The target is an extracellular membrane protein with a CFEM domain, from Pyricularia: MKTTFFALVGAVFATVALAGKTTSICMSVYNKQLTDSTICTKAGAEYLGNGICCIDSSKAIQKATYESNCDEQSGTVKDTGNACS

The starting nanobody, numbered sequentially along its chain, is: QVQLVETGGGLVQPGGSLKLSCAASGSISSISIFGWYRQAPGKQRELVATMTRRGSTYSEDSVKGRFTISRDNAKNTVYLQMNSLKPEDTAVYYCNAIDLRGGYLNYWGQGTQVTVSS

All structures and binding outcomes here are predictions, with no affinity measurements behind them.

How do T50N and L100F fare, when the binder's Thr50 grazes target Ala60, Ile61 and Ala64, and its Leu100 rests against target Thr65 and Ser68?

The pair is computed to be unfavorable, so the starting design remains the incumbent, the best so far. The variant has no reliable predicted placement. Either larger side chain might crowd the target's helix.

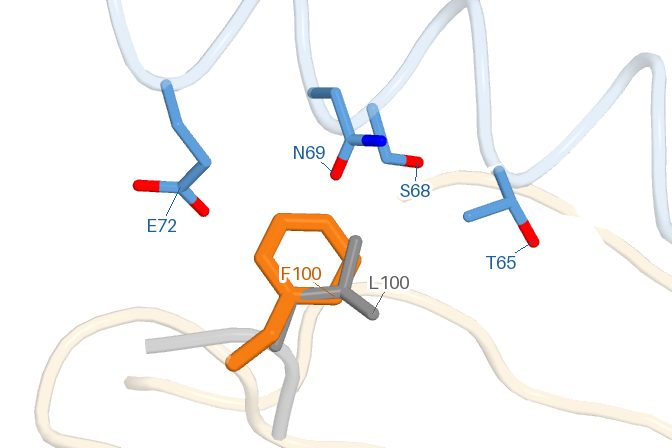
L100F is overlaid on the starting pose, with the old side chain gray, the new one orange and target Thr65, Ser68, Asn69 and Glu72 blue. Here and below, any dashes link polar atoms that lie close in one sampled model; a bond that most other predictions lack is treated as absent in the text.

What about S32K with R54K? The binder's Ser32 brushes target Ser68 and Glu72, while its Arg54 lies against target Asp71, forms a salt bridge with it, and hydrogen-bonds to Thr76 and the Gly75 backbone.

This variant comes out behind in the prediction, its position uncertain. Lysine keeps arginine's charge but lacks the branched group that reaches several partners, a possible cost, though S32K may contribute.

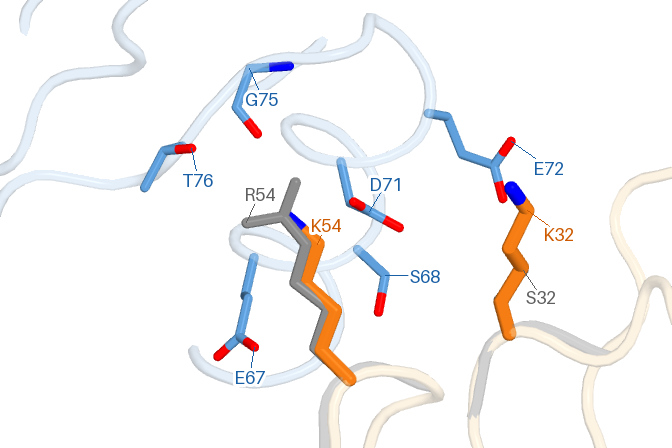
R54K and S32K are overlaid near target Asp71, Glu72, Gly75 and Thr76.

The binder's Arg54 and Arg101 form salt bridges with target Asp71 and Glu72, respectively. What follows from R54Y and R101I?

Together they are computed to be unfavorable, and no dependable complex emerges. Removing two positive charges probably weakens the match to this acidic patch.

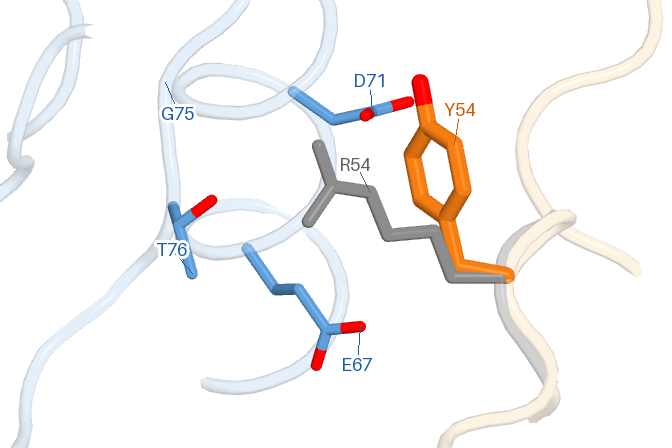
R54Y is superimposed beside target Asp71, Gly75 and Thr76.

What do S32R and S59R do, given that the binder's Ser32 only skims target Ser68 and Glu72, and its Ser59 just reaches target Ala60?

They come out behind in the prediction, without a clear binding geometry. Nearby acidic residues apparently do not guarantee a benefit from added arginines, though such faint contacts leave the cause open.

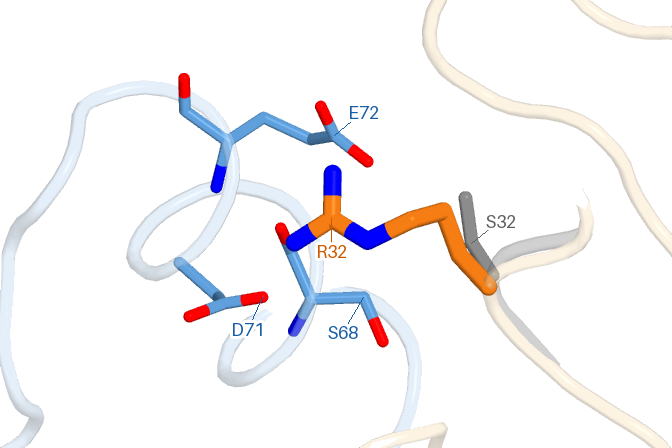
S32R is overlaid near target Ser68, Asp71 and Glu72.

The binder's Ile33, in CDR1, sits against target Ala64, Thr65 and Ser68, and its Ser59 grazes target Ala60. How does I33H with S59G compare?

The combination is computed to be unfavorable, with no trustworthy placement. Polar histidine may fit these small residues less well than isoleucine, or glycine may loosen the binder's backbone.

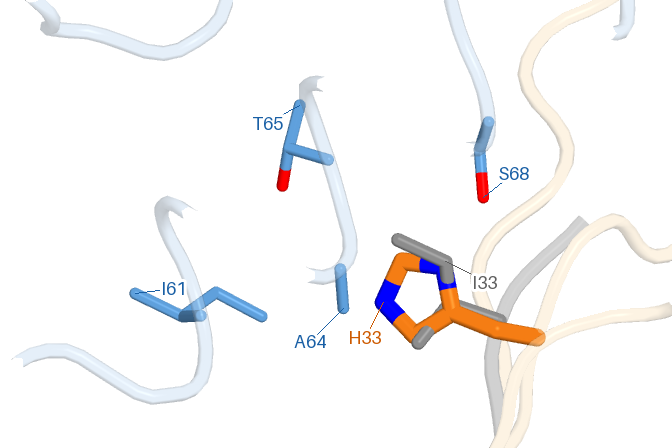
I33H is superimposed beside target Ala64, Thr65 and Ser68.

What happens with T50H and Y58I? The binder's Thr50 lightly meets target Ala60, Ile61 and Ala64, while its Tyr58 lies across target Ala60, Lys63 and Ala64 and hydrogen-bonds to Glu67.

In the prediction the variant comes out behind, and its contacts are uncertain. Isoleucine offers neither tyrosine's ring nor its hydroxyl, a plausible cost, although histidine's bulk could also matter.

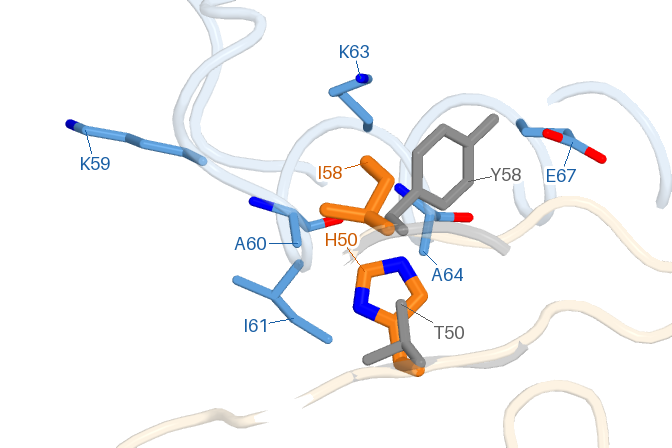
Y58I and T50H are overlaid near target Ala60, Lys63, Ala64 and Glu67.

Where does pairing R54K with L100F lead, when the binder's Arg54 engages target Asp71, Gly75 and Thr76, and its Leu100 meets target Thr65 and Ser68?

This pairing is computed to be unfavorable and cannot be placed reliably. Lost hydrogen bonds or an oversized ring could explain it, but neither mutation has been tested alone.

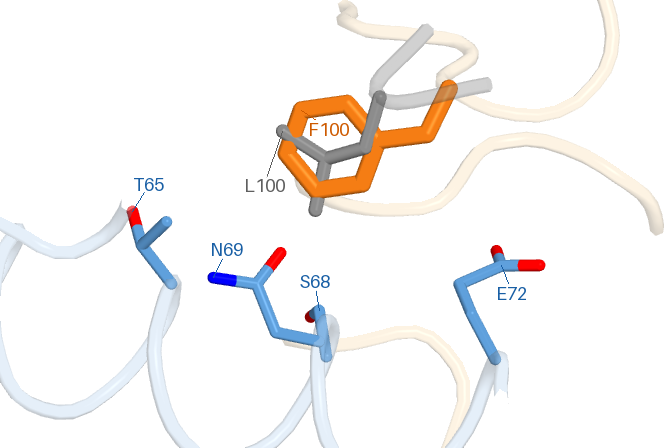
L100F is superimposed beside target Thr65, Ser68, Asn69 and Glu72.

The binder's Ser32 brushes target Ser68 and Glu72, and its Thr52, in CDR2, contacts target Ala64 and Glu67, hydrogen-bonding to the latter. What comes of S32I and T52Q?

They come out behind in the prediction, leaving the interface unresolved. Glutamine may be too long for threonine's space, or isoleucine may suit the polar surroundings of position 32 poorly.

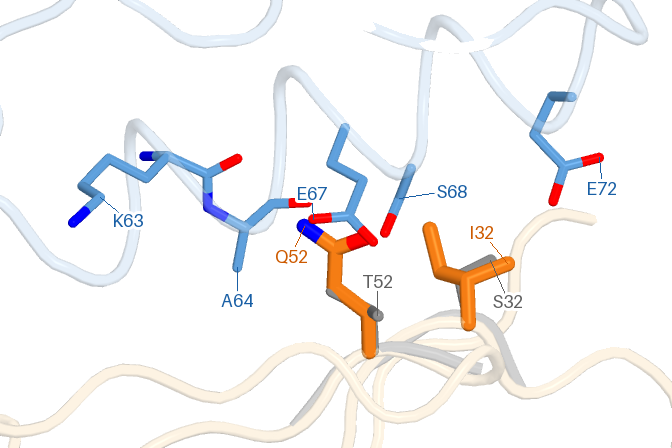
T52Q and S32I are overlaid near target Ala64, Glu67, Ser68 and Glu72.

How do T52V and D99N fare? The binder's Thr52 touches target Ala64 and Glu67, hydrogen-bonding to the latter, while its Asp99, in CDR3, has no persistent target contact.

The pair is computed to be favorable, and both mutations enter the incumbent. Val52 keeps the packing without the hydrogen bond, and Asn99 makes no lasting contact. Valine has nearly threonine's shape, so fit may matter more here than the hydroxyl. Removing a negative charge could also help against an acidic surface, so neither mutation gets sole credit.

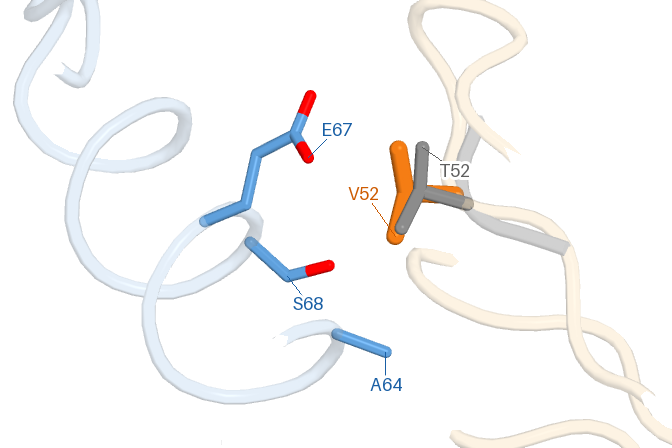
T52V is shown with target Ala64, Glu67 and Ser68.

The binder's Ser32 now hydrogen-bonds to target Glu72, and its Tyr58 still covers target Ala60, Lys63 and Ala64 and bonds to Glu67. What do S32K and Y58N do?

They come out far behind in the prediction, with no credible placement. Asparagine probably cannot cover the surface that tyrosine does, and lysine may disrupt serine's short-range hydrogen bond.

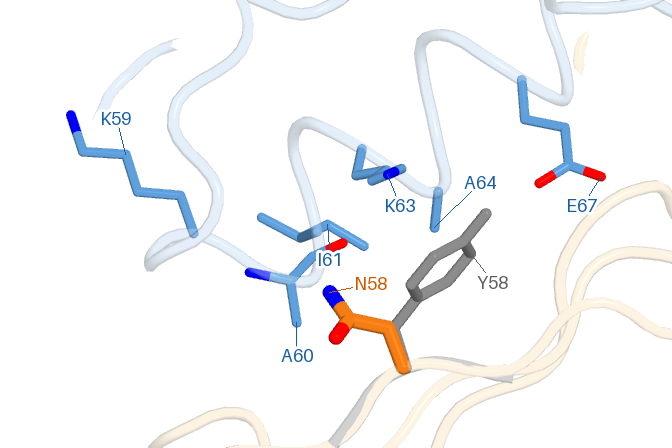
Y58N is superimposed beside target Ala60, Lys63, Ala64 and Glu67.

What about S59I alone, where the binder's serine makes only glancing contact with target Ala60?

It is computed to be strongly unfavorable, and the binding geometry becomes uncertain. The contacts do not explain so large an effect, though a branched side chain might disturb the backbone that positions the binder's Tyr58.

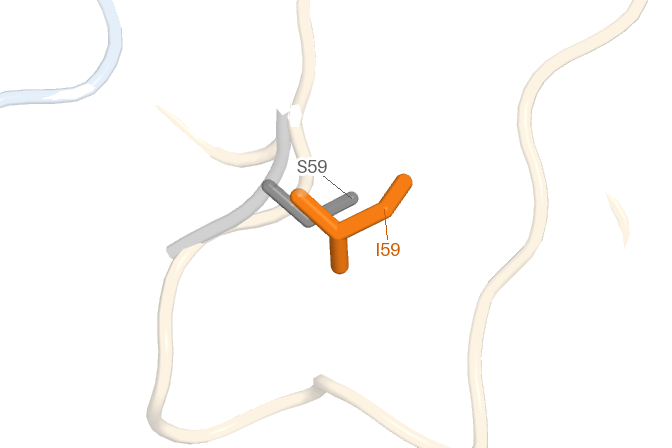
S59I is overlaid on the incumbent's pose, with no target residue near enough to draw.

How does Y58T alone compare, given that the binder's tyrosine spans target Ala60, Lys63 and Ala64 and hydrogen-bonds to Glu67?

The variant comes out far behind in the prediction and has no dependable placement. This isolates position 58: threonine has a hydroxyl but is probably too short to reproduce either the bond or the broad packing.

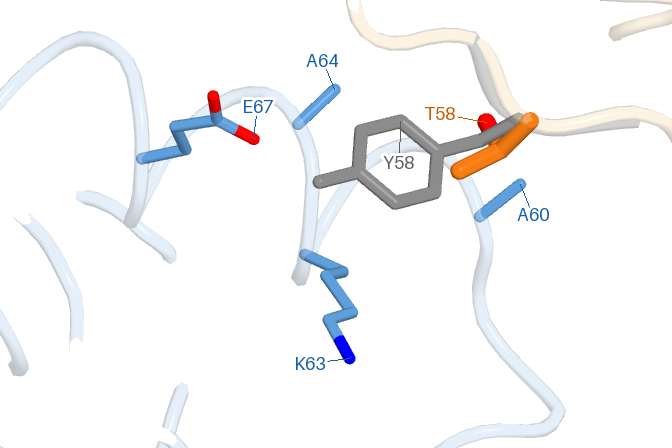
Y58T is overlaid near target Ala60, Lys63, Ala64 and Glu67.

What follows from S32K with Y58W, when the binder's Ser32 bonds to target Glu72 and its Tyr58 meets target Ala60, Lys63, Ala64 and Glu67?

These mutations are computed to be strongly unfavorable, with no well-defined complex. Tryptophan is aromatic but wider than tyrosine and lacks its hydroxyl, which may spoil the fit. S32K could also be responsible.

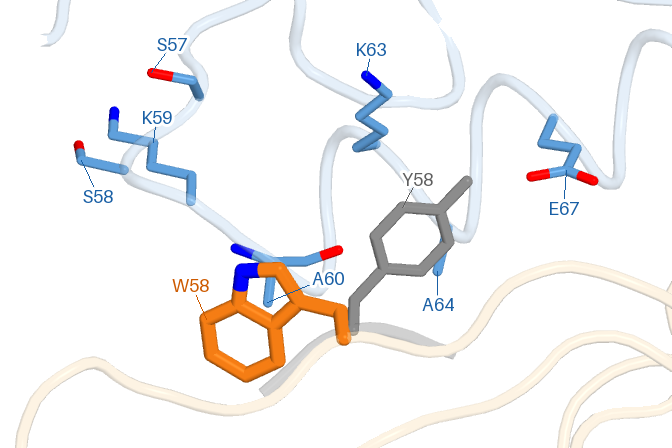
Y58W is superimposed beside target Ala60, Lys63, Ala64 and Glu67.

The binder's Val52 rests against target Ala64 and Glu67, and its Tyr58 bonds to that glutamate while covering the neighboring helix surface. What happens with V52T and Y58F?

In the prediction the pair comes out far behind, its contacts uncertain. Phenylalanine lacks only the hydroxyl, suggesting that tyrosine's hydrogen bond matters, but the return to threonine may share the blame.

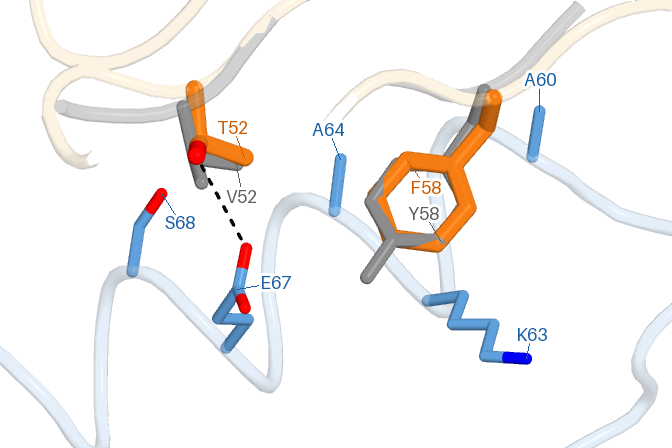
Y58F and V52T appear with target Ala60, Lys63, Ala64 and Glu67.

Where do S56T and G102E lead, when the binder's Ser56 hydrogen-bonds to target Glu67 and its Gly102 has no consistent target contact?

They come out ahead in the prediction, and both are carried forward. Thr56 keeps the hydrogen bond and also presses against target Glu67, while Glu102 forms no stable contact. Elsewhere, the binder's Tyr104 gains packing against target Asn69. The benefit could come from threonine's added methyl group, a shift in CDR3, or both.

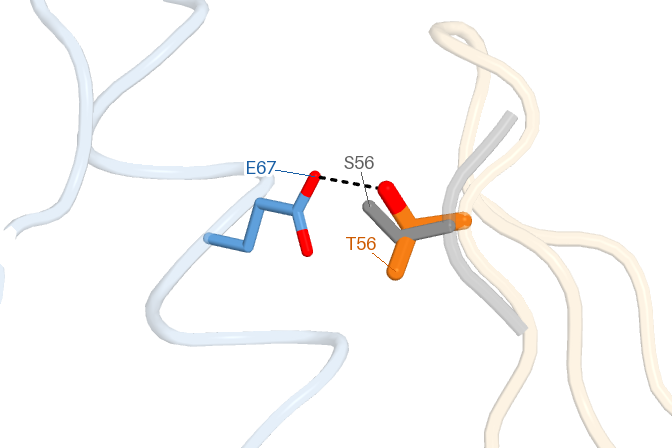
S56T is shown beside target Glu67.

What comes of R54M and R101L? The binder's Arg54 pairs with target Asp71 and bonds to Gly75 and Thr76, while its Arg101 pairs with target Glu72.

The variant is computed to be strongly unfavorable and cannot be positioned with confidence. Both replacements offer nonpolar bulk without charge, so the lost salt bridges and hydrogen bonds are the likely cause.

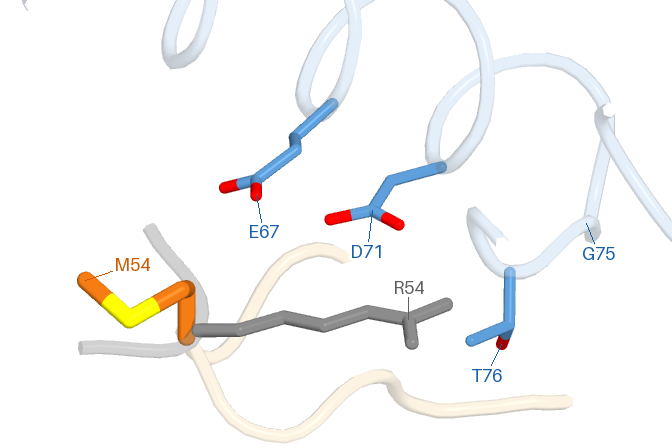
R54M appears with target Asp71, Gly75 and Thr76.

In the incumbent, the binder's Leu100 lies against target Ser68, Asn69 and Glu72. How does L100I fare?

It comes out far ahead in the prediction and joins the incumbent. Ile100 packs against target Ser68 and Glu72 but no longer Asn69, so the contacts alone do not explain the gain. Branching nearer the backbone may steady CDR3 or fit the helix better while preserving leucine's volume.

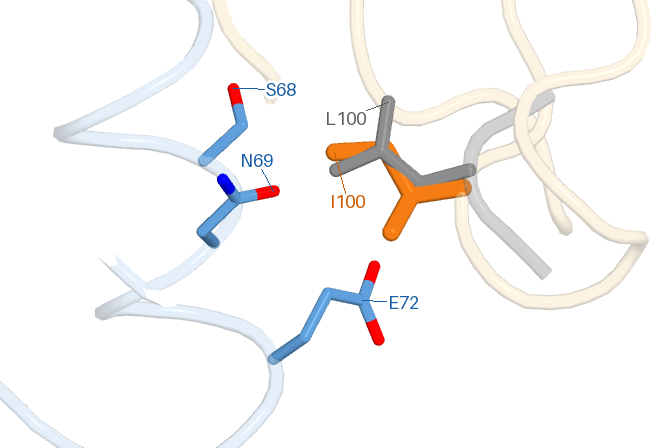
L100I is shown with target Ser68, Asn69 and Glu72.

What does V52H do, where the binder's valine sits against target Ala64 and Glu67?

This mutation is computed to be strongly unfavorable, with no reliable placement. The ring probably overfills a small space, consistent with the earlier glutamine variant.

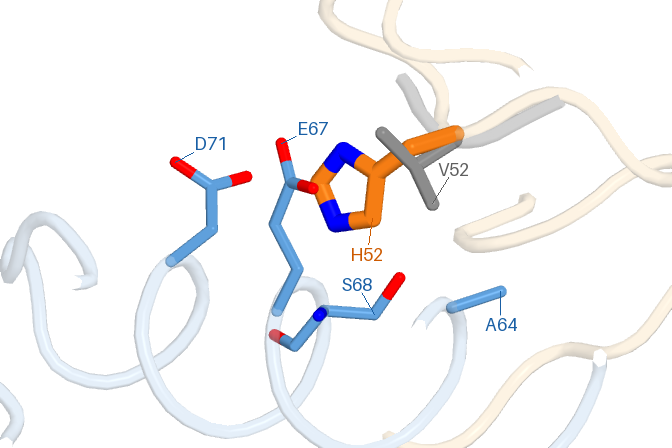
V52H is overlaid near target Ala64, Glu67, Ser68 and Asp71.

How do T50S and I100V compare, when the binder's Thr50 grazes target Ala60, Ile61 and Ala64, and its Ile100 meets target Ser68 and Glu72?

They come out far behind in the prediction, and the incumbent stands. Ser50 brushes only target Ala64, and Val100 retains only target Glu72, although the binder's Ile33 gains packing against target Ala64. Each mutation removes a methyl group, so either or both may leave the interface underfilled.

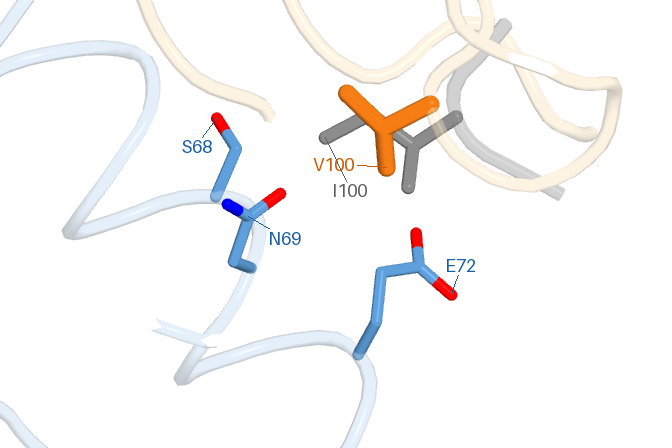
I100V appears with target Ser68, Asn69 and Glu72.

The best design overall carries T52V, S56T, D99N, L100I and G102E. It comes out far ahead of the start in the prediction, with a moderately confident interface. Its sequence is: QVQLVETGGGLVQPGGSLKLSCAASGSISSISIFGWYRQAPGKQRELVATMVRRGTTYSEDSVKGRFTISRDNAKNTVYLQMNSLKPEDTAVYYCNAINIREGYLNYWGQGTQVTVSS

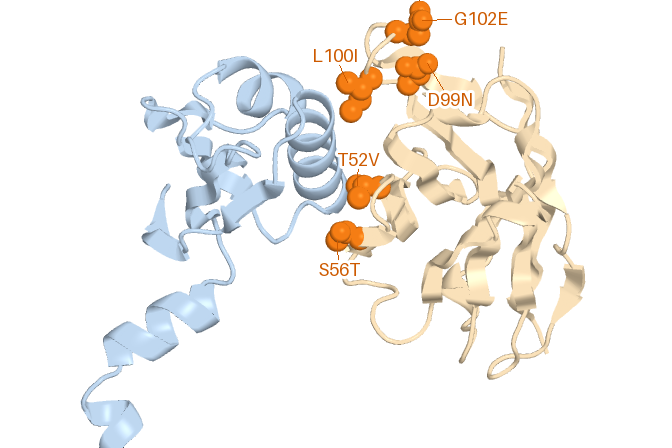
The final complex shows the target in pale blue and the binder in pale orange, with side chains changed from the start as orange spheres.

Against this target, the predictions favor a binder that matches the acidic patch with arginines and fits closely along the adjoining helix. The binder's Arg53, Arg54 and Arg101 supply salt bridges to target Asp71 and Glu72, with Arg54 also reaching target Gly75 and Thr76, and its small Ser32 hydrogen-bonds to target Glu72. Tyrosine at binder position 58 and threonine at 56 each combine packing with a hydrogen bond to target Glu67.

For packing, the predictions favor isoleucine at binder position 100, the only gain traced to a single mutation, and a compact residue such as valine at 52. The binder's Ile33 covers target Thr65 and Ser68, its framework Leu47 meets target Ala60 and Ile61, and its Tyr104 lies against target Lys42, Thr65 and Asn69. Binder positions 47, 53 and 104 are untested, so their roles rest on modelled contacts alone.

The clearest binder changes to avoid are a bulky histidine at 52, a short threonine at 58 and isoleucine at 59. Paired mutations also argue, less directly, against replacing the binder's Ser32, Ile33, Thr50, Arg54 or Arg101, and against phenylalanine or valine at 100.